Mutational analysis of a minibinder designed against a PadR family regulator

The target was a PadR family transcriptional regulator from Thermomonosporaceae.

Target sequence: MARAGTRSGRATDAAGGGPPRPTNRTRQAAPGPEPGEKGVSVRDGEPRNFLQCCLLLLLRERPAHGYDLYERLGPFGVADGEPTAVYRRLRALEQAGMVRSEWELSDIGPARRTYHLTERGDALLRSRGDALAETRRRLDYYLGRHARAAAPPRAPSRQGAVPRAP

Starting binder sequence: MSEKERLLREIFDRIGAKGPKDAFEKLFDRMPSSPEGELYARIRDAIERDDLEEALRLARQIR

Predicted starting complex, target first:
Amino acid sequence: MARAGTRSGRATDAAGGGPPRPTNRTRQAAPGPEPGEKGVSVRDGEPRNFLQCCLLLLLRERPAHGYDLYERLGPFGVADGEPTAVYRRLRALEQAGMVRSEWELSDIGPARRTYHLTERGDALLRSRGDALAETRRRLDYYLGRHARAAAPPRAPSRQGAVPRAP
Amino acid sequence: MSEKERLLREIFDRIGAKGPKDAFEKLFDRMPSSPEGELYARIRDAIERDDLEEALRLARQIR
């Protein structure tokens, strides 16, 4: 079901593809599809804990309000990126000591909560980045072989090849 | 659409959210410093507990 590889692969890579397409799946969200369910969706290819990874990265770039983080998550295409899921993830990260928050005063309106990455959060971010890089290498290896398997059978000449499998 | 998604959509509508970012800001990012803000904070707390029926009951006090 998941495409999660283990981290072992120094697999030969494909010539460097660009970054993987965004996926809409996260494992941390409220109940998602059960393993073995029908229907394969784009969510099936999303790395585990991808929402968490994205939130840590965004905070490494700069401290932010939660609504700003919610908006900046858009380009990542996180599967469970609706507001309550994002909030619960931020709260879990804070409870685990990976982020912290404080009220930021404003001249123009109510104080708003601002989130910051902690030193522990930064360490987790780096560890997640290393893991994702390894997964990418393993996916490149897999997809290279997948593409070759989808090529027409080796036929000498006049054969109208039937594609193997999509 | 799941029942949870339906309940959340009604809650966001009743708090007057103009979209998901606005709903986030109203519920999760504002300091509760007025009676309305305190009500939003209670809605947030119910959502955190996954008690969406209570969250909706509270939201109905707004609209």

All structures and outcomes described here were predicted by computation, and none was measured experimentally.

When p.Pro20Tyr/p.Arg30Leu/p.Glu48Tyr was modeled in the starting binder, the complex with the target was stabilized. In binder helix 3, Glu48 had rested against target Tyr87, whereas Tyr48 also reached target Arg88 and Arg91, with a backbone hydrogen bond to Arg88. Aromatic rings suit the flat faces of arginines. In the binder loop, Leu30 lay against target Arg112, removing the like-charge pairing made by Arg30. In helix 2, Tyr20 only grazed target Tyr67, giving up the proline's contacts with target Tyr70 and Pro83. The binder shifted, and its Asp29 gained a hydrogen bond to target Tyr87. No mutation could be credited alone, and all three were carried forward as the parent sequence.

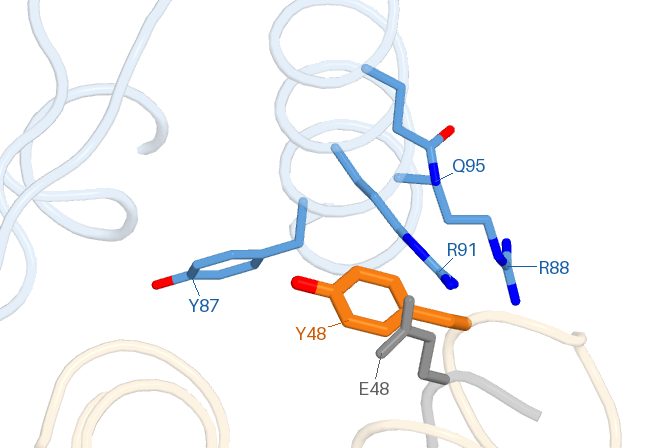
Binder p.Glu48Tyr beside target Tyr87, Arg88 and Arg91, with the old side chain in gray, the new one in orange and target residues in blue. These views use one predicted model apiece and draw its polar contacts as dashes; only those that persist from model to model count as bonds in the text.

Once p.Lys21His/p.Phe28Ile/p.Asp29Tyr was introduced, the predicted interaction weakened greatly, and the binder could not be placed reliably. All three positions lay in helix 2. Lys21 had formed a salt bridge with target Glu71, and Phe28 had leaned on target Tyr87. Asp29 had hydrogen-bonded to that tyrosine and to the backbone of target Gly66 and Tyr67, an arrangement suited to a compact carboxylate and probably hard for a bulky ring to reproduce.

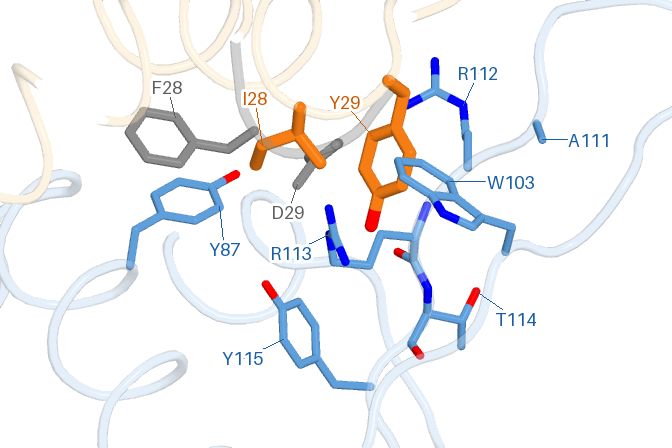
Binder p.Phe28Ile and p.Asp29Tyr, overlaid on the parent pose near target Tyr87, Arg112 and Arg113.

Relative to the parent sequence, p.Leu8Gln/p.Glu25Asp/p.Asp29Met made the modeled interaction far weaker, leaving no dependable pose. Leu8, in helix 1, had only brushed target Thr84. Shortening Glu25 in helix 2 may have strained its salt bridge with target Arg112, while methionine was a poor substitute for the hydrogen-bonding oxygens of Asp29.

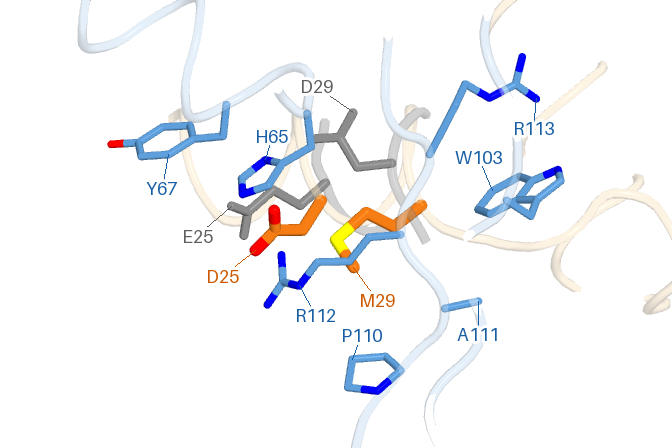
Binder p.Glu25Asp and p.Asp29Met near target Tyr67, Arg112 and Arg113.

In the next step, p.Glu5Arg/p.Asp29Pro/p.Asp50Asn appeared highly unfavorable to predicted binding, and the binder's position became uncertain. Glu5, in helix 1, had made no steady contact with the target. Proline lacked both the carboxylate and the backbone NH of Asp29, whose main chain had paired with that of target Arg113. Asparagine removed the charge through which the loop residue Asp50 had bridged to target Arg88.

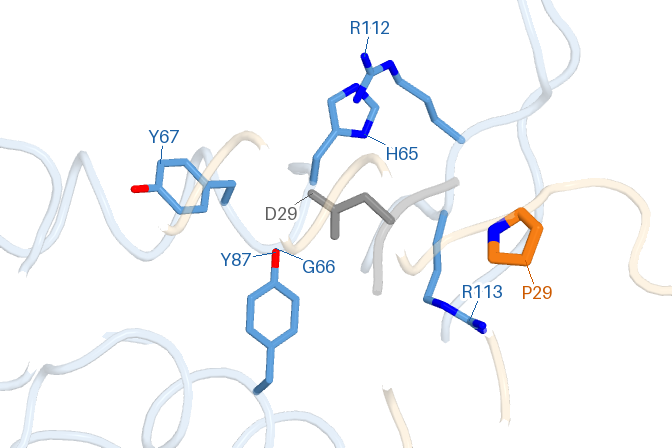
Binder p.Asp29Pro, overlaid on the parent pose near target Gly66, Tyr67, Tyr87 and Arg113.

When p.Tyr20Pro/p.Asp29Ser/p.Met31Asp was modeled, the complex was severely destabilized and no trustworthy arrangement emerged. Proline merely restored the starting residue at a lightly engaged position. Serine was probably too short to replace the hydrogen bonds of Asp29. In the binder loop, Met31 had lain against target Trp103 and Ala111, a nonpolar surface with little to offer a charged aspartate.

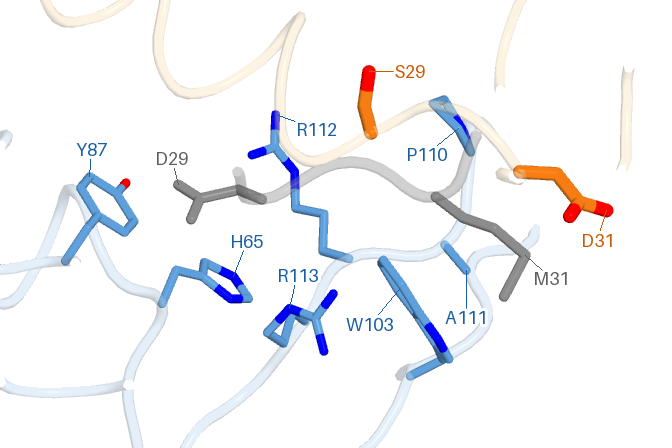
Binder p.Asp29Ser and p.Met31Asp, overlaid on the parent pose near target Tyr87, Trp103 and Ala111.

With p.Glu5Trp/p.Tyr20Met/p.Phe28Asp introduced, the computed interaction weakened sharply, again without a reliable pose. Binder residues 5 and 20 had made little or no contact. Phe28, however, had rested on target Tyr87 and made a backbone hydrogen bond to target Arg113. Exchanging its ring for a small charged group was a plausible cause, although this step did not isolate it.

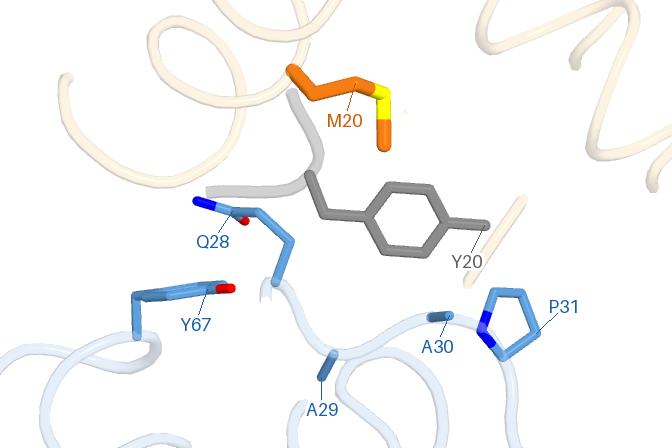
Binder p.Tyr20Met, overlaid on the parent pose near target Pro31 and Tyr67.

Compared with the parent sequence, p.Asp29Ser/p.Asp50Asn made the predicted interaction much weaker. Here the new contacts could be examined. Ser29 kept the main-chain pairing with target Arg113 but lost the hydrogen bonds to target Gly66, Tyr67 and Tyr87. Asn50 still touched target Arg88 but formed no salt bridge, and binder Tyr48 lost its backbone hydrogen bond to the same arginine. Small polar residues thus seemed unable to stand in for at least one of these carboxylates.

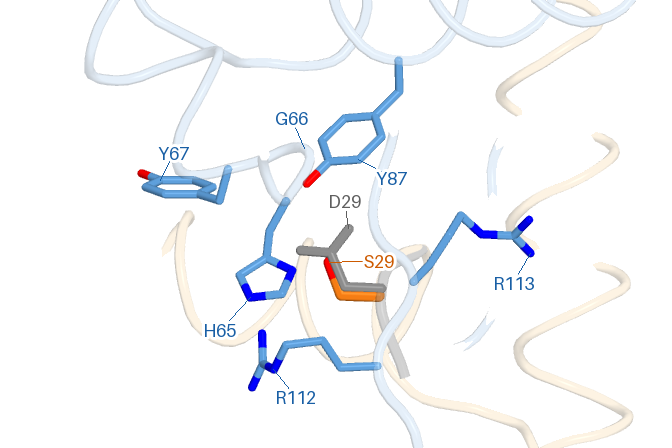
Binder p.Asp29Ser near target Gly66, Tyr67, Tyr87 and Arg113.

Placed in the parent sequence, p.Leu30Phe/p.Tyr48Phe seemed largely inconsequential for predicted binding. Phe48 kept the tyrosine's contacts with target Tyr87, Arg88 and Arg91, suggesting that these depended on the ring more than the hydroxyl. Phe30 added target Pro110 to the existing contact with Arg112. As the pose shifted, binder Asp29 gained a salt bridge with target Arg112, while binder Asp50 lost its bridge to target Arg88. Gains and losses may have canceled, and neither mutation was kept.

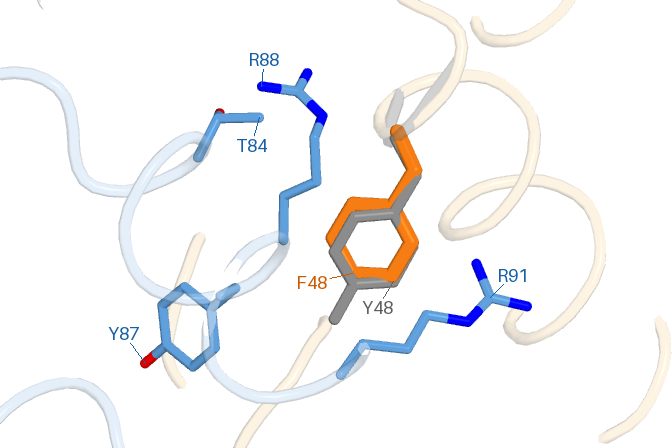
Binder p.Tyr48Phe beside target Tyr87, Arg88 and Arg91, with the parent binder overlaid on the new pose.

Modeling p.Lys21Val/p.Asp29Leu/p.Pro32Phe strongly destabilized the complex and left the binding mode unresolved. Valine could not retain the salt bridge from Lys21 to target Glu71, and leucine, though similar in shape to Asp29, offered no side-chain hydrogen bonds. Replacing Pro32, which had sat against target Trp103, may also have loosened the binder loop.

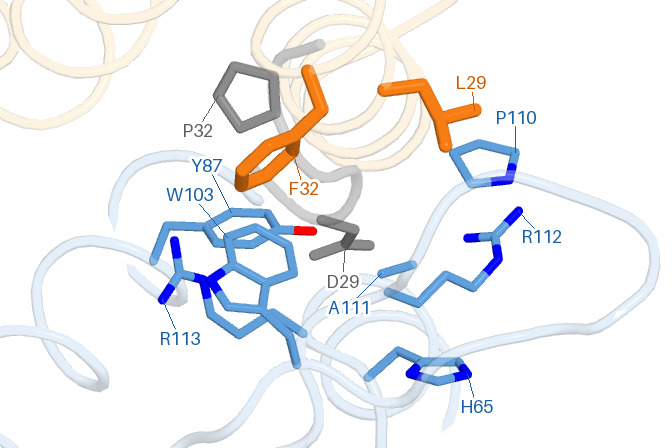
Binder p.Asp29Leu and p.Pro32Phe, overlaid on the parent pose near target Tyr87, Trp103 and Arg113.

Once p.Leu7Gln/p.Met31Asp/p.Asp50Asn was introduced, the predicted interaction weakened considerably, even though binder Asp29 was retained. Position 7, in helix 1, made no steady contact before or after. Asp31 preserved the methionine's contacts with target Trp103 and Ala111, including the main-chain bond to Ala111, but set a charge against nonpolar groups, presumably at the cost of shedding water. Asn50 again lacked the salt bridge to target Arg88. Either change could have contributed.

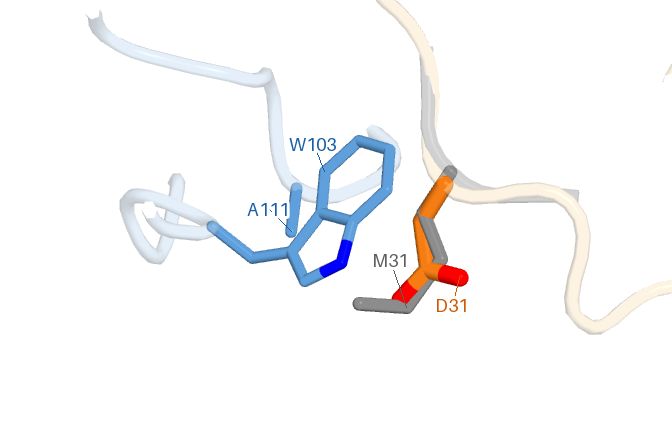
Binder p.Met31Asp beside target Trp103 and Ala111.

Relative to the parent sequence, p.Glu5Phe/p.Asp29Trp made the computed interaction far weaker, with no well-defined pose. Since Glu5 had not engaged the target, position 29 was the likelier cause. Tryptophan would have struggled to fit where the aspartate met the backbone of target Gly66 and Tyr67, and could not have accepted the same hydrogen bonds.

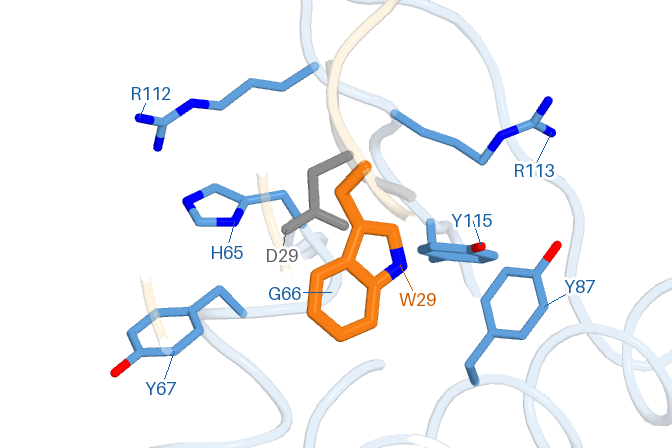
Binder p.Asp29Trp near target Gly66, Tyr67, Tyr87 and Arg113.

The pair p.Arg9Gly/p.Lys21Leu appeared very unfavorable to predicted binding, and the binder could not be positioned with confidence. Leucine might have mimicked the contact of Lys21 with target Tyr67, but not its salt bridge to target Glu71. Arg9 had made no steady target contact, yet glycine tends to destabilize helices, so damage to binder helix 1 was also possible.

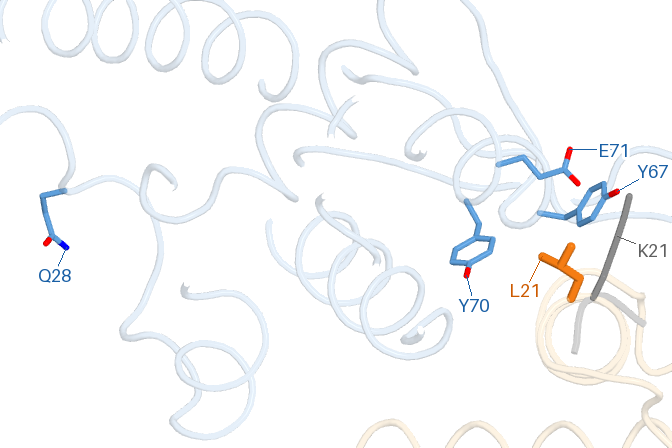
Binder p.Lys21Leu near target Tyr67, Tyr70 and Glu71.

When p.Phe24Ile/p.Leu30Phe was modeled, the complex was stabilized. In helix 2, the smaller Ile24 kept the phenylalanine's contacts with target Tyr67, Pro83 and Tyr87 but released target Thr84, which binder Ile47 now touched. Phe30 again spanned target Pro110 and Arg112, surfaces well suited to a flat ring. The gain came despite lost hydrogen bonds from binder Phe28, Asp29 and Tyr48 to target Arg113, Gly66 and Arg88, respectively, and may have reflected a better nonpolar fit. Phe30 had brought no net benefit alongside Phe48, which hinted at a role for Ile24 without isolating it. This variant became the parent sequence.

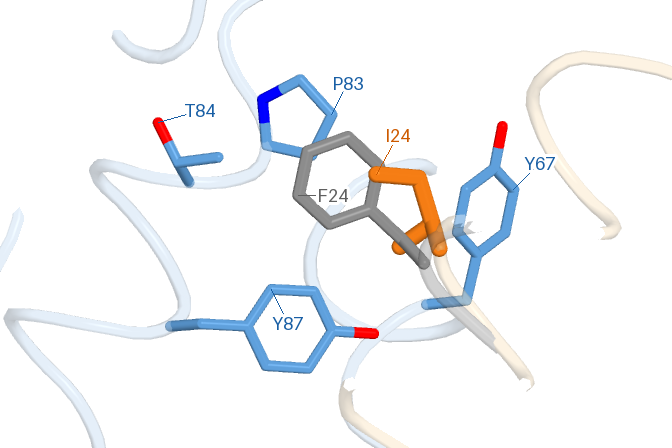
Binder p.Phe24Ile among target Tyr67, Pro83, Thr84 and Tyr87.

After p.Phe12Tyr/p.Phe30Arg/p.Met31Ile was introduced, the predicted interaction weakened greatly. In helix 1, Tyr12 turned a glancing contact with target Thr84 into a hydrogen bond, but the pose shifted and the binder loop lost ground. Arg30 left target Pro110 and Arg112, perhaps repelled by the latter, and only skimmed target Trp103 and Ala111. The branched Ile31 still touched those two residues but lost the main-chain bond to Ala111, and binder Pro32 parted from Trp103.

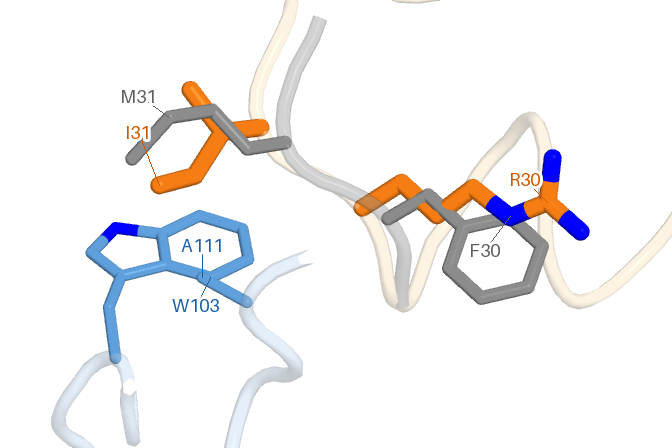
Binder p.Phe30Arg and p.Met31Ile near target Trp103 and Ala111, with the parent binder overlaid on the new pose.

Against the parent sequence, p.Met31Asp/p.Pro32Glu/p.Ile47Val made the modeled interaction much weaker and yielded no credible pose. Two acidic residues replaced the nonpolar pair that had covered target Trp103, probably a poor match for its ring. In helix 3, the shorter valine may also have reduced the contact that Ile47 had made with target Thr84.

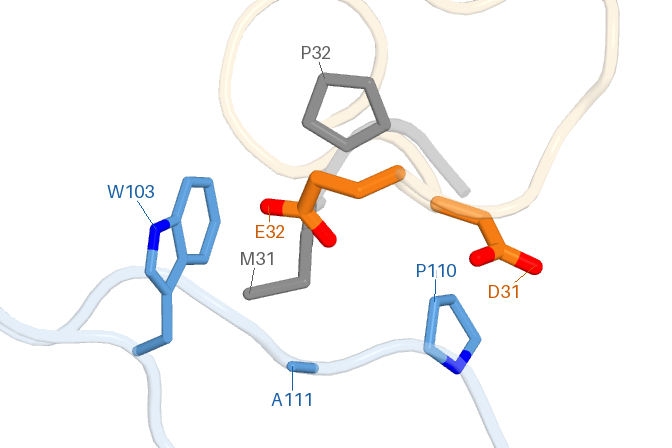
Binder p.Met31Asp and p.Pro32Glu, overlaid on the parent pose near target Trp103, Pro110 and Ala111.

It seemed that p.Leu8Glu/p.Phe30Asp/p.Ile47Pro was strongly unfavorable to predicted binding, with the pose again undetermined. Leu8 had lightly touched target Glu82 and Thr84, so glutamate risked charge repulsion. Asp30 complemented target Arg112 in charge but lacked the ring that had covered it and Pro110. Proline could have distorted helix 3, where Ile47 had contacted target Thr84 and made a backbone hydrogen bond to target Arg88.

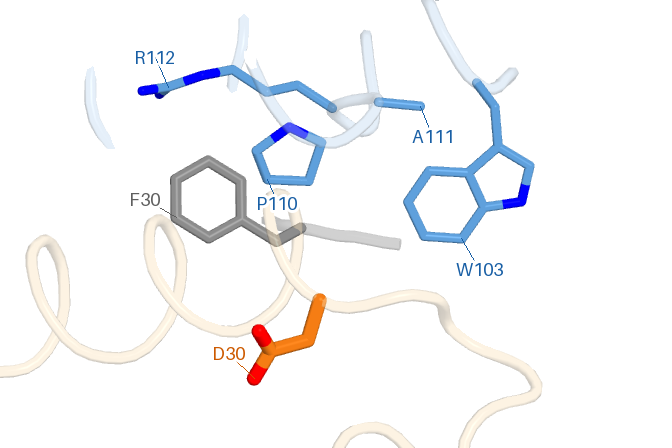
Binder p.Phe30Asp, overlaid on the parent pose near target Pro110 and Arg112.

The best design overall therefore carried p.Pro20Tyr/p.Phe24Ile/p.Arg30Phe/p.Glu48Tyr relative to the start. It was predicted to bind better than the starting binder, through a confidently modeled interface.

Final binder sequence: MSEKERLLREIFDRIGAKGYKDAIEKLFDFMPSSPEGELYARIRDAIYRDDLEEALRLARQIR

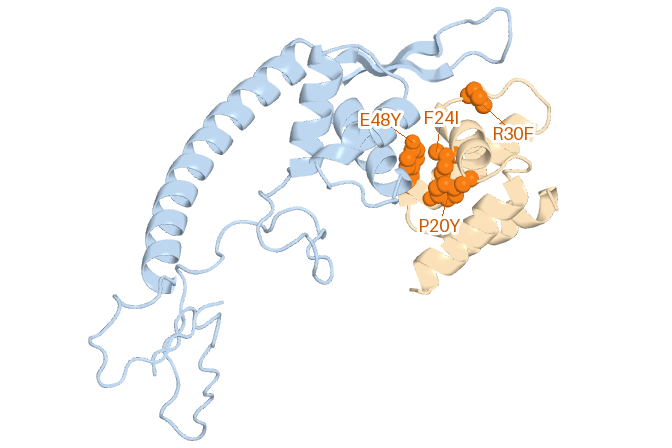
The final complex, with the target in pale blue, the binder in pale orange and the side chains that differ from the start as orange spheres.

Although mutations were always tested in combination, the predictions favored a consistent pattern of polar anchors surrounded by nonpolar contacts. Binder Asp29 hydrogen-bonded to the backbone of target Tyr67 and to Tyr87, and every variant replacing it fared far worse. The models also favored retaining binder Lys21 beside target Tyr67, and the acidic Glu25 and Asp50 opposite target Arg112 and Arg88. Among the nonpolar contacts, they favored Ile24 and Phe28 against the target surface formed by Tyr67, Pro83, Thr84 and Tyr87, with Ile47 at Thr84 and an aromatic residue at binder position 48 across target Tyr87, Arg88 and Arg91. In the binder loop, the preferred arrangement placed Phe30 against target Pro110 and Arg112, and Met31 and Pro32 against target Trp103, with the Met31 main chain bonded to target Ala111. The predictions argued against combinations that put charge at binder positions 28 or 30 to 32, neutralized Asp29 or Asp50, or introduced glycine or proline at helical positions such as 9, 29 and 47.